The site on the large ribosomal subunit protein eL18, from a Nitrososphaeria archaeon, posed a problem of mixed chemistry. Aliphatic side chains, charged groups and accessible backbone lay close together across a loop and a neighbouring helix, so a binder had to cover nonpolar surface while accommodating the polar groups beside it. All structures and outcomes described here were computed, not measured, with each design judged at its predicted interface.

Target sequence: MKKKSENPVLKETIEALKKVAEGRNEAFWSSVLEKLSSPRSRMSVVNVGKISRLTKENDLVLVPGKLLGGGLIDHPVKVGALSASRSAVEKITAVGGSVMSLTDLAKQNPRGSGIIVMGG

Starting minibinder, 92 residues: MSDARLSPEERRLFRKLLRHRPARRQMRRLVREGKPEQLFIYMQLALREVAQENYGPDAEVSEEEARRIAERFEELVRRYGGEEEEEEEEEE

Modelled complex:
Amino acid sequence: MKKKSENPVLKETIEALKKVAEGRNEAFWSSVLEKLSSPRSRMSVVNVGKISRLTKENDLVLVPGKLLGGGLIDHPVKVGALSASRSAVEKITAVGGSVMSLTDLAKQNPRGSGIIVMGG
Amino acid sequence: MSDARLSPEERRLFRKLLRHRPARRQMRRLVREGKPEQLFIYMQLALREVAQENYGPDAEVSEEEARRIAERFEELVRRYGGEEEEEEEEEE
Repeated sequence: MKKKSENPVLKETIEALKKVAEGRNEAFWSSVLEKLSSPRSRMSVVNVGKISRLTKENDLVLVPGKLLGGGLIDHPVKVGALSASRSAVEKITAVGGSVMSLTDLAKQNPRGSGIIVMGG
Repeated sequence: MSDARLSPEERRLFRKLLRHRPARRQMRRLVREGKPEQLFIYMQLALREVAQENYGPDAEVSEEEARRIAERFEELVRRYGGEEEEEEEEEE
């Protein structure tokens, strides 16, 4: 018996990003699509503390894998992630940032300009 | 004054929290900006992180403990904030 994908969020995300890649900034979002095709990239973990160390106020961050809540952050960032823990969302929101789906990040930034990719 | 005495456990947590540079910077910013509700919310998250680092993943910090520690922090910033805002870099 062969295991099937049980991740409808991933499927919806890939479909949405394909539409963005066809329109503008195809290189950036095509690169993100390649990362989402890799289980290794989807399994990668980025903690809030790493984001804190590597970003400045109001940076845009993309996590093709898992955003987890380890560590603390002291400035607002906008993070698009494949998945995010409640703790990560709480910590980022507490400093004025936001966490969103990769689909929402792509809609807000179809060109991919200035997005810092972490993990994957 | 509402200078609540911190328990030994609360003082230990507070000292560990103060070593956490990102937390210290954000908490000082929130006090200077006059945002006590945001300070209290942030303090709850930061103390939980420190408690879990030191006592395990199920460690908790009560709302009242966080409030007492936040009030203590606000007092310290008001007394000493101007002289300890500069960066410290170790010379090695």

In the starting model, the binder's His20 and Ala46 rested against target Leu72. From its second helix, Pro22, Arg25, Gln26 and Arg29 gathered around target Asp74, while Tyr42, Leu45, Arg48 and Glu49 of its third helix spanned the target's loop and helix. Every replacement was made in the binder, starting from the best design so far, the incumbent.

## Step 1: positions 23, 25 and 29

Ala23→Tyr + Arg25→Ile + Arg29→Leu was predicted to reduce affinity sharply relative to the starting design. Arg25 had formed a salt bridge with target Asp74, Arg29 had hydrogen-bonded to that residue's backbone, and Ala23 had grazed target Leu72. Aliphatic side chains can make neither polar bond, which may have mattered, but the variant could not be placed reliably on the target.

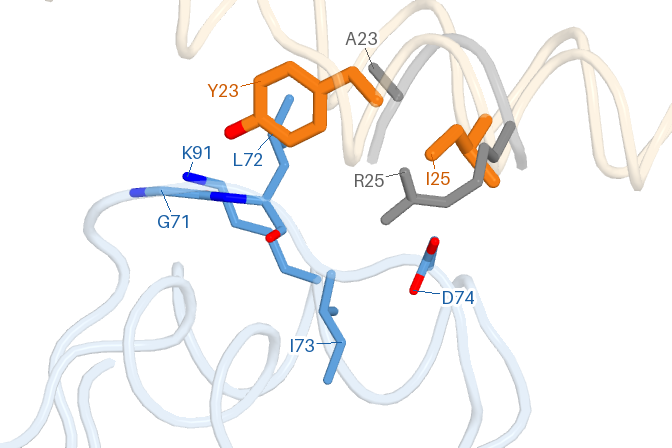
Ala23→Tyr + Arg25→Ile, overlaid on the earlier pose near target Leu72 and Asp74, with old side chains gray, new ones orange and target residues blue. In every panel, a dashed line is a polar contact in that particular model; the text counts only contacts that most of the models share.

## Step 2: positions 23, 25 and 46

Applied to the incumbent, Ala23→Glu + Arg25→Val + Ala46→Gly strongly disfavored predicted binding. No dependable complex emerged. The replacements put a charge near target Leu72, removed the methyl group that had touched it from position 46, and gave up the bridge to Asp74. Glycine may also have weakened the helix.

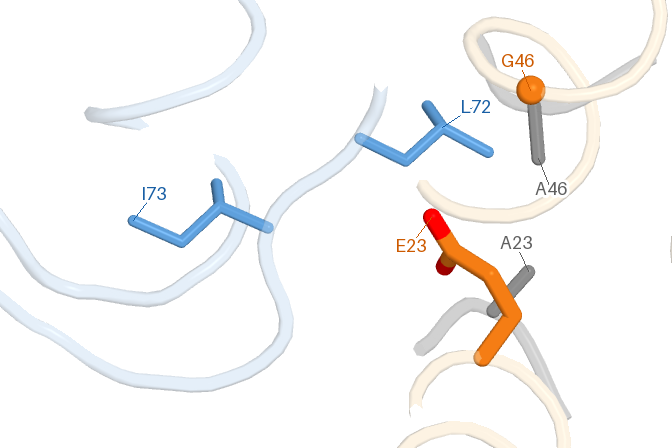
Ala23→Glu + Ala46→Gly, overlaid on the earlier pose beside target Leu72 and Ile73.

## Step 3: positions 26, 38 and 49

When Gln26→Phe + Gln38→Ala + Glu49→Thr was applied, predicted binding went up. Phe26 met target Asp74 and Val95 as glutamine had, but with a nonpolar ring. Thr49 stayed against target Gly71 and Leu72, losing glutamate's hydrogen bond to the Gly71 backbone and exchanging its salt bridge with Lys91 for a hydrogen bond. Position 38 made no lasting contact either way.

The binder's Arg25 and Arg29 also lost their bonds to Asp74, so better nonpolar packing may have outweighed the polar losses. This variant became the incumbent.

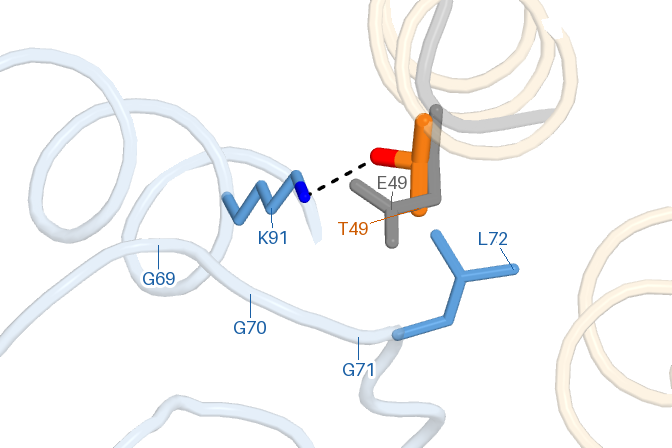
Glu49→Thr beside target Gly71, Leu72 and Lys91.

## Step 4: positions 22, 26 and 41

Introduced into the binder, Pro22→Lys + Phe26→Glu + Ile41→Glu gave a severely compromised predicted affinity. The binding geometry became uncertain. Three charges replaced side chains that had touched target Asp74, Val95 and, lightly, Ala94; a carboxylate at position 26 would plausibly be repelled by Asp74.

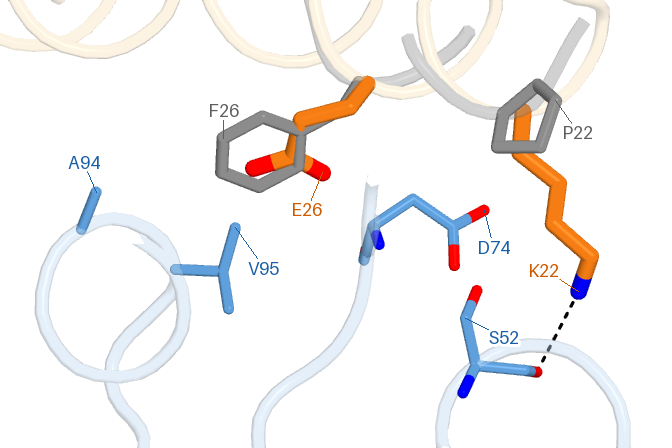
Phe26→Glu + Pro22→Lys near target Ser52, Asp74 and Val95.

## Step 5: positions 45, 48 and 53

Leu45→Lys + Arg48→Gln + Glu53→Lys, compared with the incumbent, was predicted to reduce affinity greatly. Leu45 had lain against target Glu90 and Lys91, Arg48 had paired with Glu90, and Glu53 had brushed Gly71. The model settled on no clear arrangement, perhaps because an ion pair was lost while positive charge was added near Lys91.

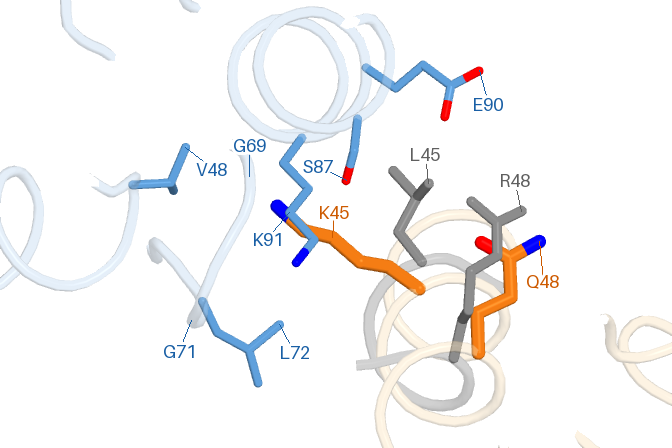
Leu45→Lys + Arg48→Gln, overlaid on the earlier pose near target Glu90 and Lys91.

## Step 6: positions 17, 22 and 49

Leu17→Met + Pro22→Lys + Thr49→Phe heavily disfavored binding in the prediction, leaving the complex poorly defined. Leu17 had only skimmed target Leu72, and Pro22 had touched Asp74. Phenylalanine could not reproduce threonine's hydrogen bond to target Lys91 and may have crowded the loop, although its effect was not isolated.

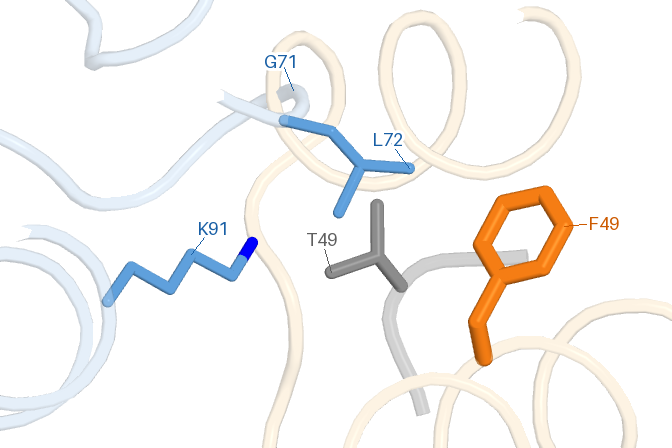
Thr49→Phe, overlaid on the earlier pose beside target Gly71, Leu72 and Lys91.

## Step 7: positions 26, 49 and 77

With Phe26→Leu + Thr49→Glu + Val77→Arg, predicted binding went down steeply. No trustworthy placement was found, and the earlier contacts offered little explanation: leucine kept position 26 nonpolar, glutamate had already been accommodated at 49, and Val77 had no steady partner on the target.

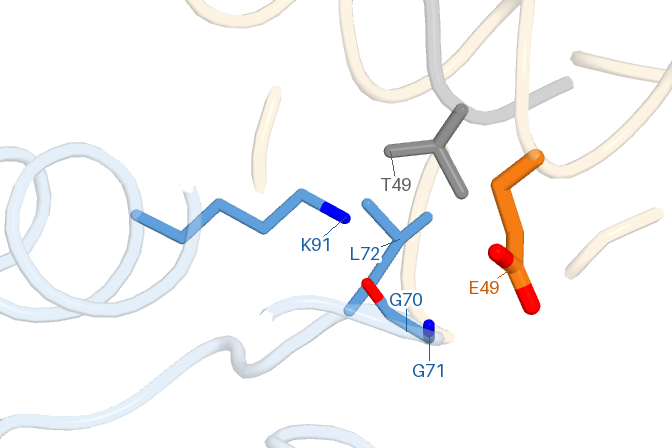
Thr49→Glu near target Gly71, Leu72 and Lys91.

## Step 8: positions 26, 49 and 75

Phe26→Gln + Thr49→Glu + Glu75→Arg gave a much poorer predicted affinity. Gln26 still touched target Asp74 and Val95. Glu49 regained its bonds to the Gly71 backbone and Lys91 and also reached Gly70, while Arg25 and Arg29 recovered their bonds to Asp74. The binder's position 75 stayed clear of the target.

Restoring the polar network thus did not help. This suggested that the Phe26 and Thr49 pair had driven the gain in step 3, though an indirect effect of Arg75 remained possible.

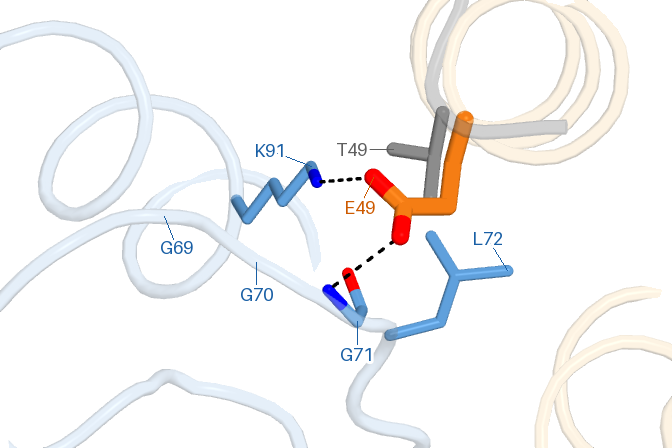
Thr49→Glu beside target Gly70, Gly71, Leu72 and Lys91.

## Step 9: positions 26, 45 and 46

Phe26→Gln + Leu45→Phe + Ala46→Leu was predicted to weaken affinity greatly, and the binder's position became unresolved. Besides losing the ring beside target Val95, the variant enlarged two residues already in contact, Leu45 with target Glu90 and Lys91 and Ala46 with Leu72. Crowding was a plausible cause.

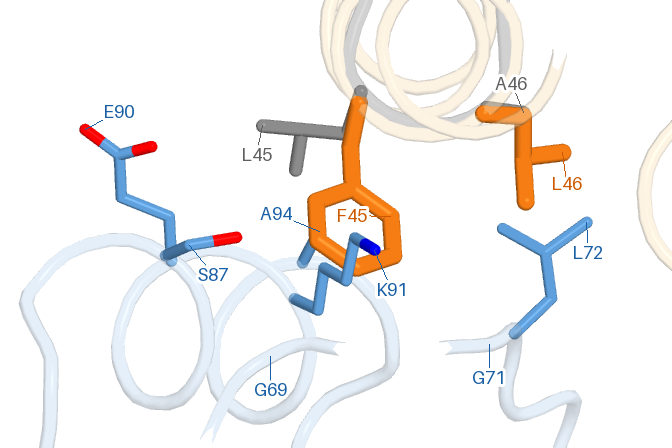
Leu45→Phe + Ala46→Leu, overlaid on the earlier pose near target Leu72, Glu90 and Lys91.

## Step 10: positions 42, 45 and 48

Applied to the incumbent, Tyr42→Arg + Leu45→Lys + Arg48→Tyr strongly disfavored modelled binding. Tyr42 had hydrogen-bonded to the backbone of target Ile73 and covered Val95. Two cations now replaced largely nonpolar side chains, and target Glu90 lost its arginine partner; any of these changes could explain why no credible complex was obtained.

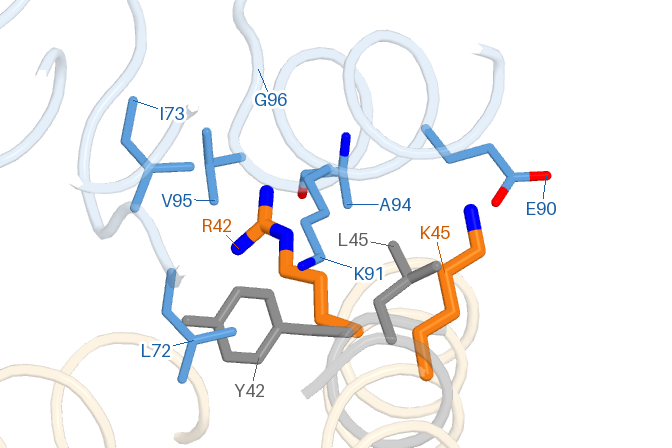
Tyr42→Arg + Leu45→Lys, overlaid on the earlier pose near target Ile73, Lys91 and Val95.

## Step 11: positions 22, 45 and 53

When Pro22→Gln + Leu45→Phe + Glu53→Leu was applied, predicted binding fell a long way, with no well-defined docking. Pro22 had contacted target Asp74, and Glu53 had only just reached Gly71. Phe45 was shared with step 9, hinting that a rigid ring fitted poorly against target Glu90 and Lys91.

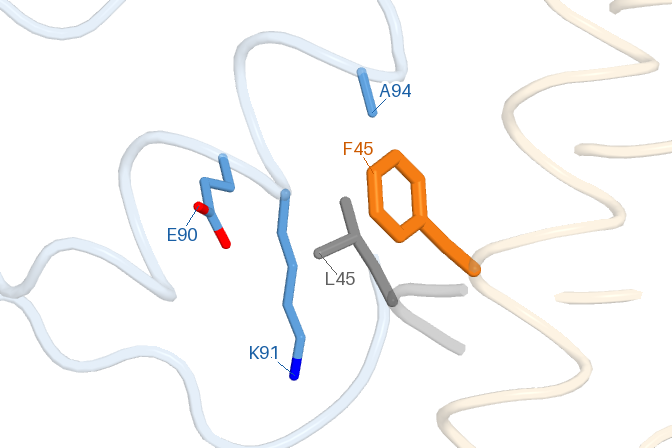
Leu45→Phe, overlaid on the earlier pose beside target Glu90, Lys91 and Ala94.

## Step 12: positions 26, 42 and 45

Introduced together, Phe26→His + Tyr42→Trp + Leu45→Met left predicted affinity roughly conserved. His26 kept target Val95 but released Asp74. Trp42 lost the hydrogen bond to Ile73 while spreading over Leu72, Ala94 and Val95, and flexible Met45 added Ala94 to leucine's contacts.

Elsewhere, the binder's Pro22 reached target Leu72 and Arg25 regained Asp74, but Arg48 lost Glu90. Gains and losses apparently balanced, and the incumbent was retained.

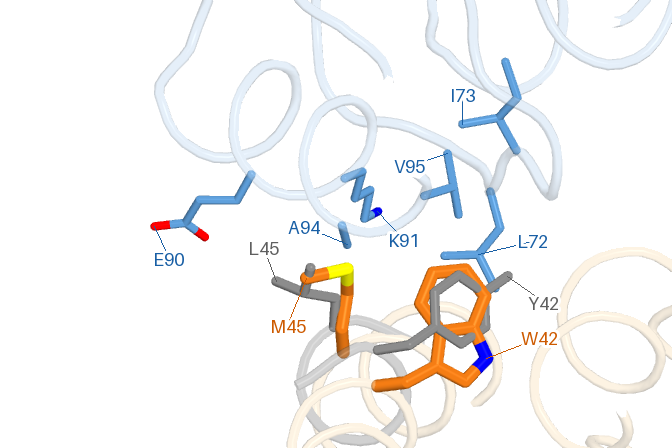
Tyr42→Trp + Leu45→Met among target Leu72, Lys91, Ala94 and Val95.

## Step 13: positions 26, 65 and 73

Phe26→Met + Glu65→Arg + Phe73→Tyr was predicted to enhance affinity. Met26 preserved the contacts with target Asp74 and Val95, while Arg25 recovered its salt bridge to Asp74 and Arg29 formed a new one with target Glu57. Methionine may have supplied nonpolar surface while leaving the arginines more room. The binder's positions 65 and 73 made no persistent target contact, although indirect contributions could not be excluded. All three replacements were carried forward.

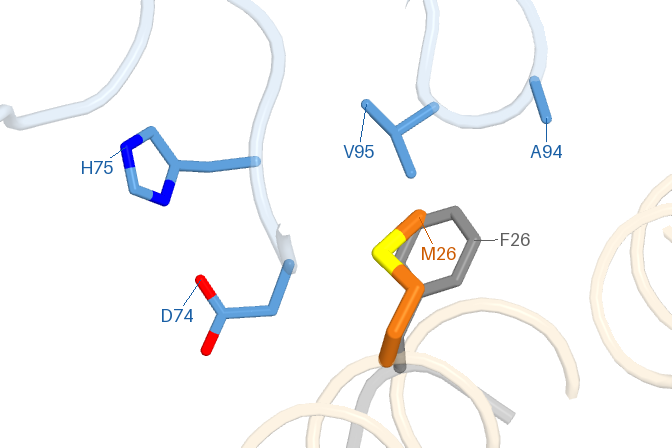
Phe26→Met beside target Asp74, His75, Ala94 and Val95.

## Step 14: positions 22, 65 and 85

Applied to the incumbent, Pro22→Val + Arg65→Glu + Glu85→Val favored predicted binding. Where proline had touched only target Asp74, valine lay against Leu72, Ile73 and Asp74. This broader fit was the likeliest source of the gain, since neither position 65, now back to glutamate, nor position 85 engaged the target steadily. The variant became the incumbent.

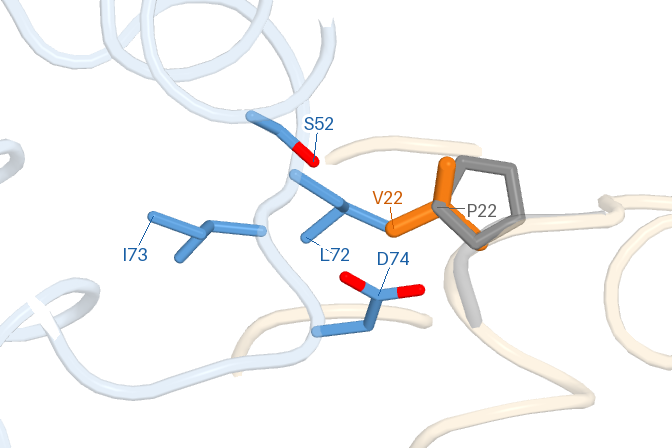
Pro22→Val beside target Leu72, Ile73 and Asp74.

## Step 15: positions 22, 45 and 49

With Val22→Thr + Leu45→Val + Thr49→Ala, predicted binding went down. Thr22 kept valine's partners, though with a hydroxyl replacing a methyl group. The shorter Val45 held target Lys91 and gained Ala94 but lost Glu90. Ala49 retained only Leu72, giving up Gly71 and the hydrogen bond to Lys91, and Tyr42 lost its bond to target Ile73. The smaller side chains probably filled the interface less well.

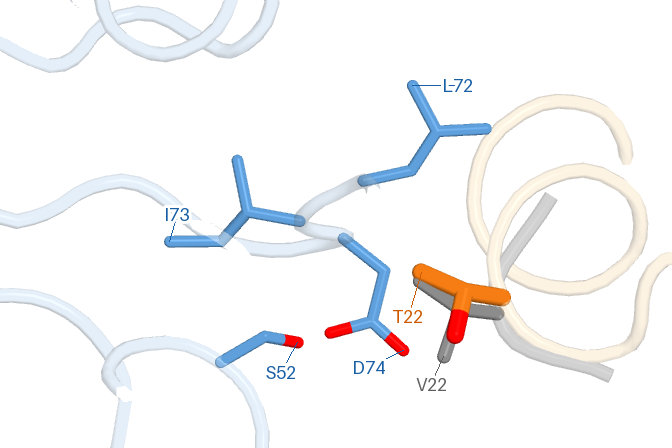
Val22→Thr beside target Leu72, Ile73 and Asp74.

## Step 16: positions 22, 23 and 42

Val22→Ile + Ala23→Leu + Tyr42→Ser gave a badly compromised predicted affinity, and the complex could not be modelled with confidence. Serine was probably too short to replace tyrosine against target Ile73 and Val95, while the two larger aliphatic residues may have crowded Leu72.

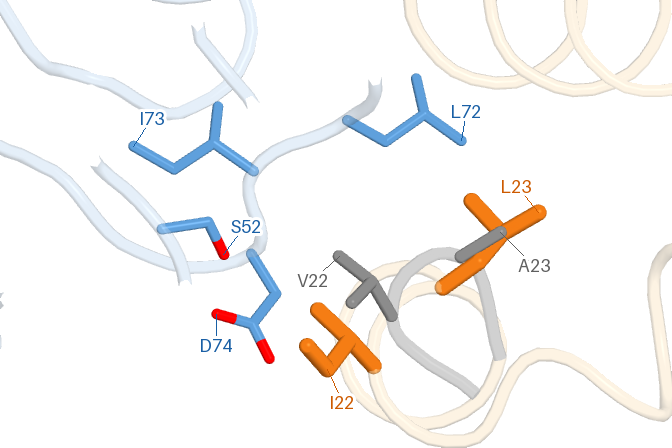
Val22→Ile + Ala23→Leu, overlaid on the earlier pose near target Leu72, Ile73 and Asp74.

## The resulting design and its site

The best design was that of step 14, with a confidently modelled interface and predicted binding far better than at the start. It carried Pro22→Val + Gln26→Met + Gln38→Ala + Glu49→Thr + Phe73→Tyr + Glu85→Val.

Final sequence: MSDARLSPEERRLFRKLLRHRVARRMMRRLVREGKPEALFIYMQLALRTVAQENYGPDAEVSEEEARRIAERYEELVRRYGGEEVEEEEEEE

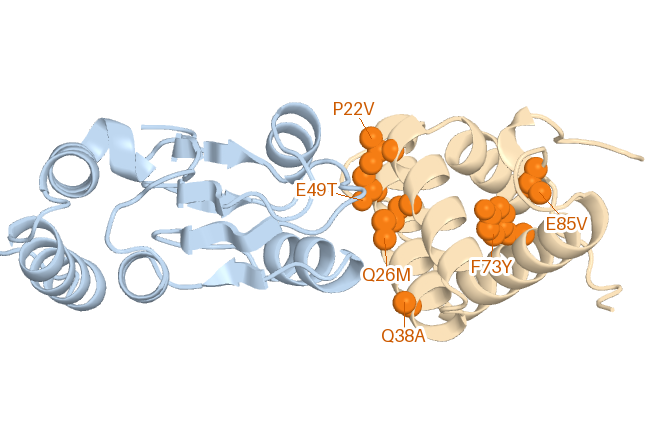
The final complex, with the target pale blue, the binder pale orange and side chains differing from the start as orange spheres.

The predictions favored close, mostly nonpolar coverage of the target's Gly71–Asp74 loop and the helix bearing Val95. On the binder, this meant compact valine at 22, flexible methionine at 26, and His20 and a small Ala46 against target Leu72. Position 42 suited an aromatic residue, with tyrosine also bonding to the target's Ile73 backbone. Position 45 suited leucine, or possibly methionine, and 49 suited threonine, which touched the loop while hydrogen-bonding to target Lys91. Around these, Arg25, Arg29 and Arg48 paired with target Asp74, Glu57 and Glu90, respectively, although additional polar bonds did not guarantee better predicted binding.

Because replacements always came in groups, the cautions apply to combinations. The predictions disfavored those that put charge at 22, 26, 42 or 45, added bulk at 23 or 46, placed phenylalanine at 45 or 49, or shortened the side chains at 42, 45 and 46 or the threonine at 49.